# Contacts between a minibinder and regucalcin

The target is regucalcin from Botryosphaeriaceae.

Target sequence: MRKKKESSGDGGLSEEETGAEEEPKARLWRFDPDGSLHEILSGGLAGGNGLAWSPDNKVMYVNDSPRGLVYAFDFDLESGNIANKRVLVDRSSSYGDPDGMVVDTEGNLWMAGLASDRVMVFSPQGEHLRDILLPARNPSCTAWGGKDFDILYMATGKDWANESDDKDGGGHMYMFKPGGGVKGFAKHVFAG

Starting minibinder: MKKKVFFAPDPESVKKGLSIEDARYLMIIEDSDEEEAKKALKAILKQFAGKIISGSIEIDLDS

Here is the predicted structure of the unmutated complex.
Amino acid sequence: MRKKKESSGDGGLSEEETGAEEEPKARLWRFDPDGSLHEILSGGLAGGNGLAWSPDNKVMYVNDSPRGLVYAFDFDLESGNIANKRVLVDRSSSYGDPDGMVVDTEGNLWMAGLASDRVMVFSPQGEHLRDILLPARNPSCTAWGGKDFDILYMATGKDWANESDDKDGGGHMYMFKPGGGVKGFAKHVFAG
Amino acid sequence: MKKKVFFAPDPESVKKGLSIEDARYLMIIEDSDEEEAKKALKAILKQFAGKIISGSIEIDLDS
């Protein structure tokens, strides 16, 4: 469960950041092919486990799972650098911590909602489009697969917080075929 | 501890497809410093050399 801080404009002597009082700070590291190492985000991230890119590779998405946020950055394909951080999705007042996410060819985000029994779908503008309900409380990762990359695979974890729920389907991988021409990208890797 | 590693796009991988040895990687690491980041890179190279990978991979930083 994420901690919430609410401030109104009437207290406006200083800006309060949710998570500014939280212990963990996450950093985003980039490893380049020449072996060099770069810290490309050193603050403003409490934690996270999801990254994705827009279809044209001009936007990078990073979740901040403890805060319930998904950030968008301008992404420079040549350098691998990011800029112009903004909040794309704000789930801080909702169930489900943002976790693994992937993008379809229309730019929609398909994001696992940890502790929410669902994968959530958002438009490139951050509009909540739909939910895919699972018989497992803890979806953690999504990936496109199938011959035409039109099958969404959804990984799940066990529900450690409620062991009395023997009917939880956590630990299984689930499949969903959206239909209607919806598909992801082939992000293949060559064997070395 | 297990952590996801993401393959970021770069101009060559967009044109040719991804090669593990020539890939651009991103990782979110809590309370990390340069030594933790280098350890993660070694784990990537050890665990995934010669494998077909899509999207992200999970590595074990405790080994």

All structures and binding outcomes here come from prediction, and none has been measured.

## The binder's loops and first strand

The first design combines A23I and K51H. In the binder's loops, Ala23 grazes the target's Phe31, Asp32 and Pro33, while Lys51 grazes its Ala191. With these mutations, predicted affinity falls sharply. No reliable pose emerges, and such light original contacts do not explain the loss. The starting binder remains the reference.

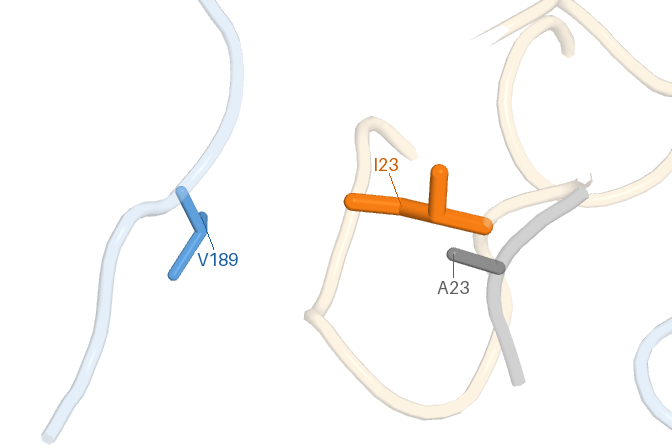
A23I is shown with target Val189, with the old side chain in gray, the new one in orange and the target's residues in blue. Here and below, any dashes link polar atoms that lie close in one sampled model; only those that persist from model to model count as bonds in the text.

D33W and S54D alter loop residues that lightly touch the target, Asp33 at Trp29 and Ser54 at Lys187 and Val189. Following these mutations, the modelled complex is about equally stable. The new tryptophan finds no lasting partner, Asp54 only skims the target, and binder Asp31 and Ser32 lose hydrogen bonds. A large ring probably offers little without a surface to cover. Neither mutation is kept.

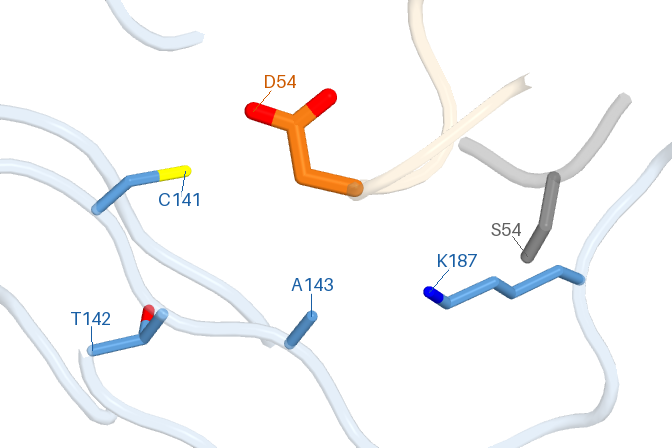
S54D is shown near target Thr142, Ala143 and Lys187, with the old binder laid onto the new pose.

A8L replaces a first-strand alanine resting on target Trp53, and A23F enlarges the loop alanine beside target Phe31. The binding outlook is likely negative. Leu8 hardly reaches Trp53, Phe23 adds no firm contact, and binder Val14 and Arg24 lose interactions with target Leu77. The added hydrophobic bulk may seat poorly, although either mutation could be responsible.

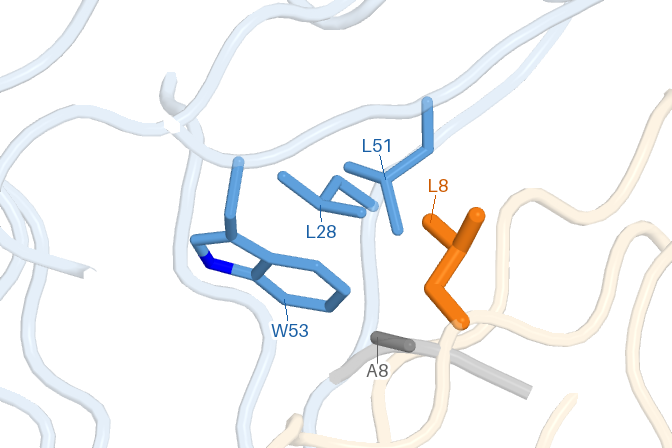
A8L is shown with target Leu28, Leu51 and Trp53, with the old binder laid onto the new pose.

## The second helix and the loop beyond it

E34P and K38R lie in the binder's second helix, where Glu34 brushes target Trp29 and Leu37, and Lys38 brushes the same leucine. Through this pair, predicted affinity rises. Pro34 packs against Trp29, while Arg38 lies on target Phe31 and Leu37 and hydrogen-bonds to the backbone of target Gly35. Proline suits the start of a helix and arginine combines reach with hydrogen bonding, so either may help, despite some polar contacts lost elsewhere. This design becomes the reference.

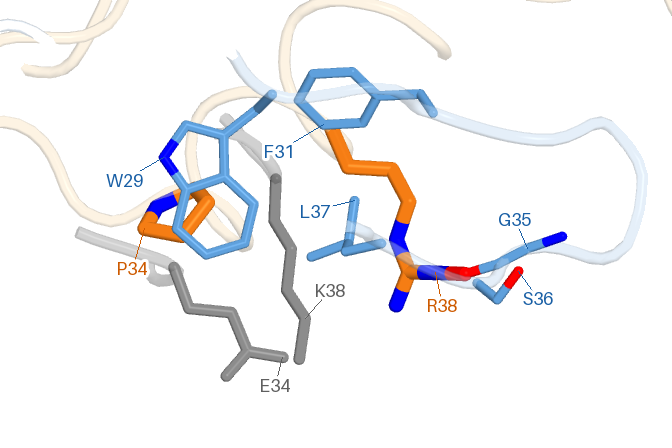
E34P and K38R are shown with target Trp29, Phe31, Gly35 and Leu37.

L41I changes a leucine of the same helix that has no persistent target contact in the reference. Following the mutation, the complex is predicted to be about as stable as before. Ile41 reaches target Phe31, but binder Ala37 loses contact with that ring, so one contact may simply replace another. The reference stands.

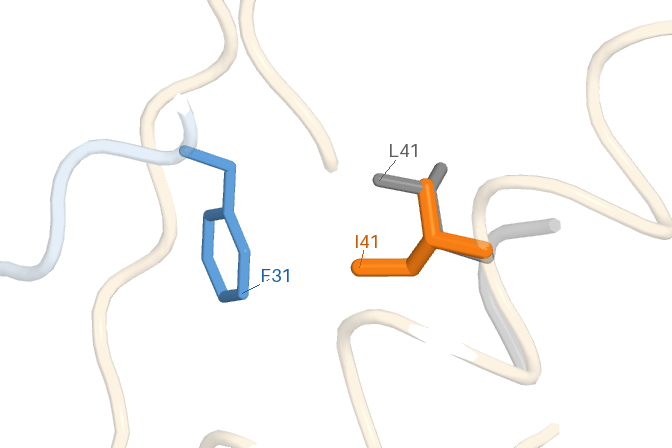
L41I is shown with target Phe31.

K51A and I53V shorten two binder loop residues near target Phe190, which Lys51 skims and Ile53 packs against. The outlook for binding is likely neutral. Ala51 remains marginal, and Val53 only grazes target His188. These side chains appear to contribute little, and the reference is unchanged.

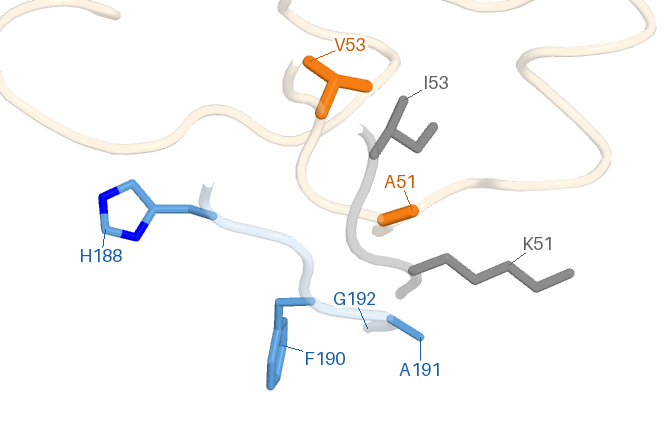
K51A and I53V are shown near target His188, Phe190 and Gly192, with the old binder laid onto the new pose.

## The binder's two strands

P9E and I29T affect both binder strands. Pro9 nestles among target Trp53, Asn57, Phe75 and Leu77, while Ile29 pairs its backbone with target Arg27 and leans on target Trp29. Once the binder carries both mutations, its predicted affinity drops steeply. The complex has no dependable pose. A charge in a largely nonpolar site and weaker packing on Trp29 are both plausible causes.

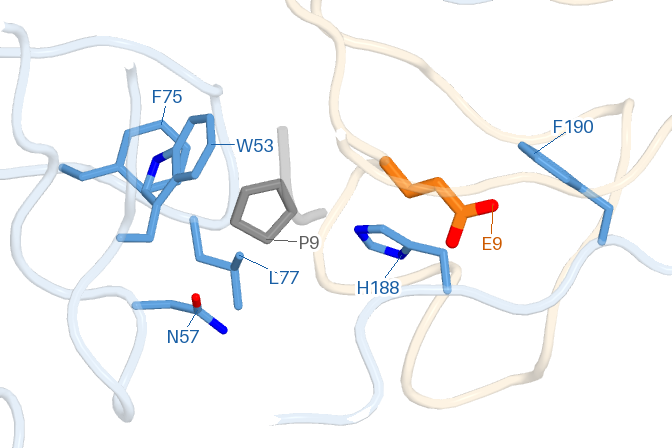
P9E is shown among target Trp53, Asn57, Phe75 and Leu77, with the variant laid onto the earlier design's pose.

A8E accompanies R24K. Binder Ala8 rests on target Trp53, while Arg24 packs near the target's like-charged Arg30 and hydrogen-bonds to the backbone of its Leu77 and Glu78. Following both mutations, computed stability is about the same. The pose shifts: Glu8 packs on target Leu51 and Trp53 and bonds to His188, and Lys24 bonds to the target backbone at Glu78 and Ser79. Binder Pro11 takes over from Pro9 at Trp53 and Asn57. The exchanges seem to balance, and neither mutation is retained.

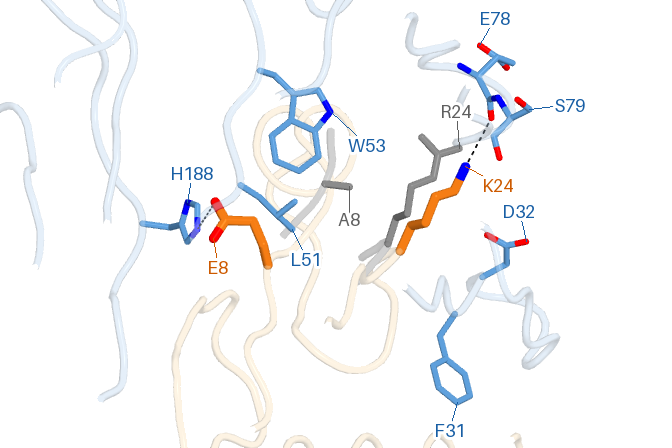
A8E and R24K are shown with target Leu51, Trp53, Glu78, Ser79 and His188.

E30D shortens a second-strand glutamate that lies against target Ala26. Its binding outlook is likely neutral. Aspartate keeps both the charge and the contact, suggesting that the extra length matters little. The reference stays.

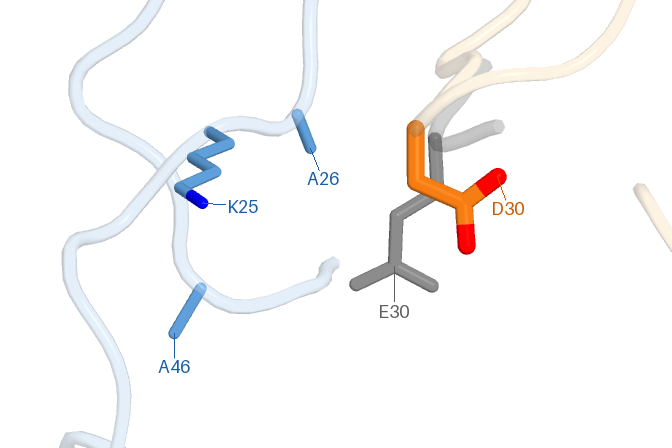
E30D is shown with target Lys25, Ala26 and Ala46.

F6W enlarges the binder ring lying on target Gly50 and Leu51, while R38K replaces the arginine that meets target Phe31, Gly35 and Leu37. With the binder so modified, predicted affinity holds steady. Trp6 extends to target Asn49, and Lys38 reproduces the arginine's packing and hydrogen bond. Either long basic residue seems adequate at 38, and the larger ring brings no evident benefit. Neither is adopted.

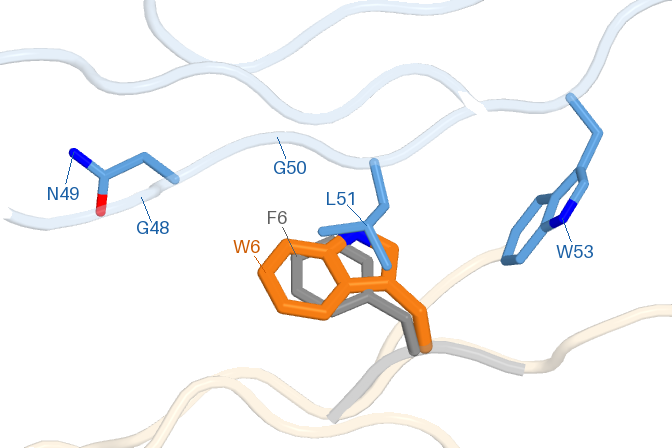
F6W is shown with target Asn49, Gly50, Leu51 and Trp53.

F7N removes a first-strand ring that packs against target Phe190. Following this mutation, the modelled complex is less stable. Asn7 merely brushes target Trp53, and binder Pro9, Met27 and Glu30 each lose packing, though other contacts form. Asparagine is more polar and less suited to a strand, so it may weaken both the aromatic contact and the binder's own sheet.

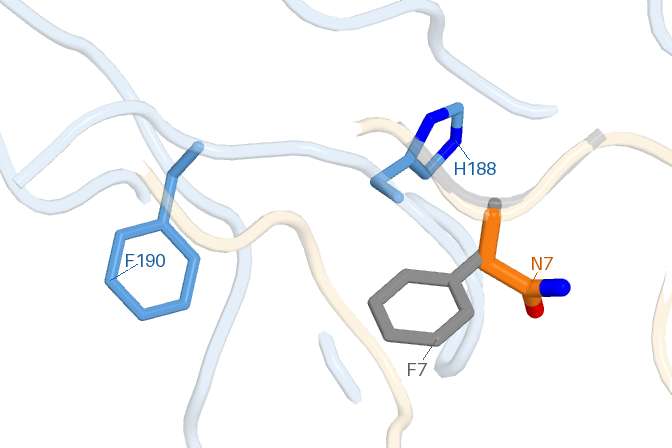
F7N is shown with target His188 and Phe190.

I28W and I29L sit in the binder strand that pairs with the target. Ile28 fits against target Leu45, Gly48 and Leu51, and Ile29 bonds to the backbone of target Arg27 and packs on Trp29. The binding outlook is likely strongly negative. No trustworthy pose is found. Tryptophan may be too large for its site, and both mutations remove β-branched residues that favor a strand, but their effects cannot be separated.

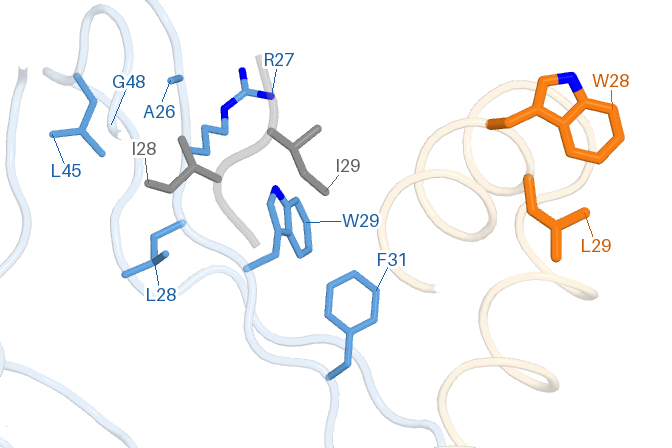
I28W and I29L are shown near target Arg27, Trp29, Leu45 and Gly48, with the variant laid onto the earlier design's pose.

F6T puts a small polar residue in place of the binder ring on target Gly50 and Leu51. Through this single mutation, predicted affinity increases. Thr6 hydrogen-bonds to the backbone of target Gly48 and packs on Asn49. The pose shifts, letting binder Lys4 bond to Asn49, Ala8 reach Leu51 and Pro11 replace Pro9 on target Trp53. The exposed backbone of this glycine-rich target loop probably suits a hydroxyl better than either aromatic ring. This design is the new reference.

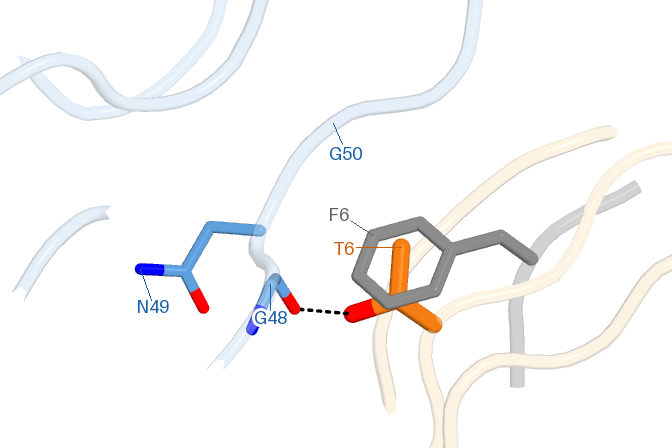
F6T is shown with target Gly48, Asn49 and Gly50, with the old binder laid onto the new pose.

## The second helix and its flanking segments

L41I returns together with L45R. In the current reference, binder Leu41 packs on target Phe31 and Leu45 has no steady partner. Following the two mutations, the complex is predicted to be more stable. Ile41 and Arg45 both contact Phe31, and binder Asp31 gains packing on target Lys25. Arginine's long chain can lie against a ring while leaving its charge in water. Since L41I alone is neutral in an earlier reference, Arg45 is the likelier contributor, though it is not tested alone. Both mutations pass into the reference.

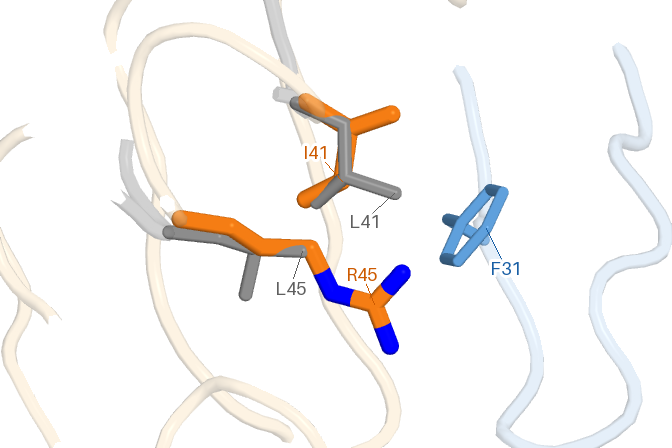
L41I and L45R are shown with target Phe31.

I53G strips away a binder side chain that packs on target Val189 and Ala191. The outlook for binding is likely neutral. Gly53 scarcely meets target His188, but neighboring Ser54 gains a backbone hydrogen bond to it, which may offset the lost packing. As with valine, the loop appears tolerant. The reference keeps Ile53.

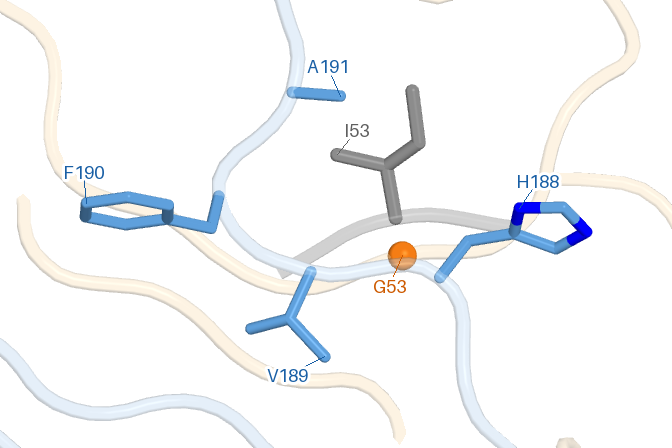
I53G is shown with target His188, Val189, Phe190 and Ala191.

E30P replaces a binder glutamate that now only skims target Lys25 and Ala26. With proline in place, predicted affinity is essentially unchanged. Pro30 makes the same light contacts, although binder Asp31 loses its packing on Lys25. The end of this strand seems to need no particular side chain, and the mutation is not kept.

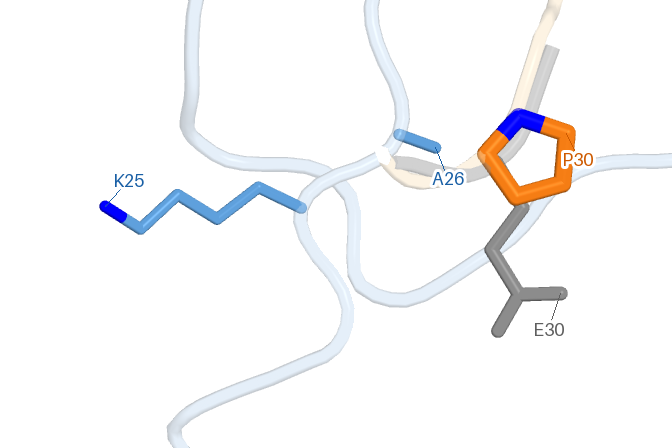
E30P is shown with target Lys25 and Ala26.

F7N is next paired with S32P. Binder Phe7 now only grazes target Leu51, while Ser32 both packs on and hydrogen-bonds to target Trp29. Following these mutations, the modelled complex is far less stable. Pro32 keeps the packing but loses the bond, and Asn7 meets target Phe190. The pose shifts, breaking the bonds from binder Lys4 and Thr6 to target Asn49 and Gly48. F7N is already unfavorable alone in an earlier reference, and losing the serine hydroxyl may compound its effect.

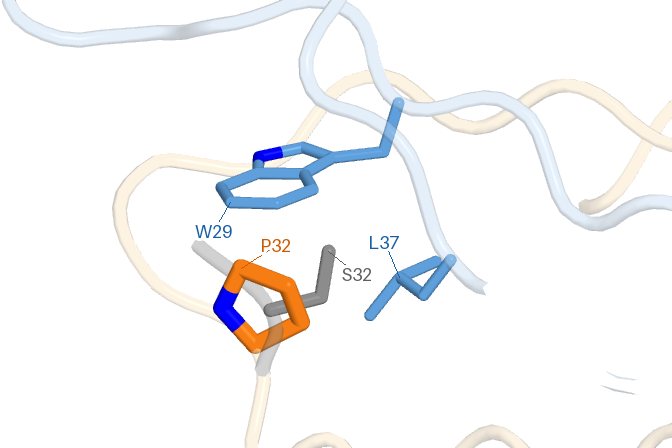
S32P is shown with target Trp29 and Leu37, with the old binder laid onto the new pose.

S32Q on its own lengthens the binder residue that bonds to and packs on target Trp29. Its binding outlook is likely negative. Gln32 packs instead on target Arg27, with a hydrogen bond involving the backbone, and both interactions with Trp29 disappear. A short hydroxyl-bearing side chain probably fits beside the indole better than a long amide. The reference retains serine.

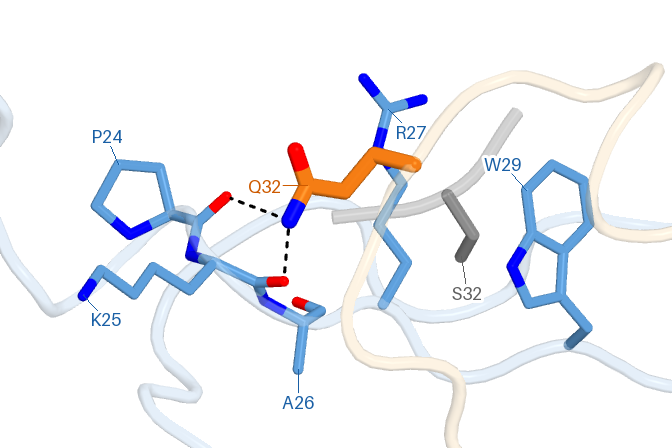
S32Q is shown with target Lys25, Arg27 and Trp29.

## The interface as a whole

The best design carries F6T, E34P, K38R, L41I and L45R. Its interface is confidently modelled, and it is predicted to bind far better than the starting binder.

Final sequence: MKKKVTFAPDPESVKKGLSIEDARYLMIIEDSDPEEARKAIKAIRKQFAGKIISGSIEIDLDS

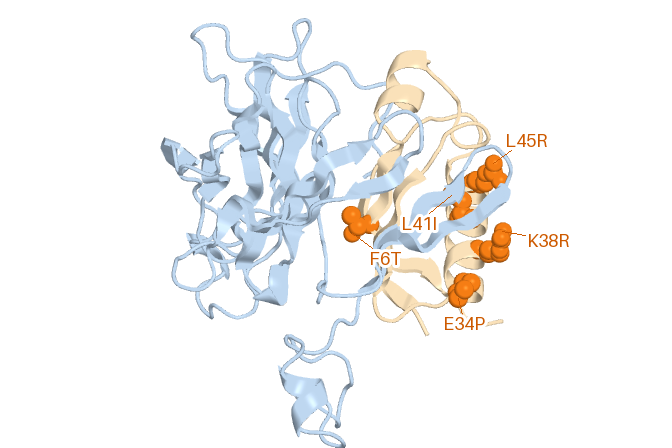
The whole final complex shows the target in pale blue and the binder in pale orange, with side chains that differ from the start as orange spheres.

The predictions favor a binder strand whose residues 25, 27, 29 and 31 pair through their backbone with target Phe31, Trp29, Arg27 and Lys25. Isoleucines at binder positions 28 and 29 supply compact hydrophobic packing. Around target Trp29, Phe31 and Leu37, the favored binder residues are serine at 32, proline at 34, a long basic residue at 38, an aliphatic one at 41 and arginine at 45, although the helix gains come from paired mutations.

On the binder's first strand, the predictions favor threonine at 6 facing the target's Gly48 loop, with phenylalanine retained at 7. Binder Ala8 and Pro11 cover target Trp53, and a basic residue at 24 bonds to the target backbone around Glu78. Binder positions 30 and 53 are permissive.

The models disfavor asparagine at binder position 7 and losing the serine at 32. They also argue against the pairs A23I with K51H, A8L with A23F, P9E with I29T, and I28W with I29L, in which the individual effects remain unresolved.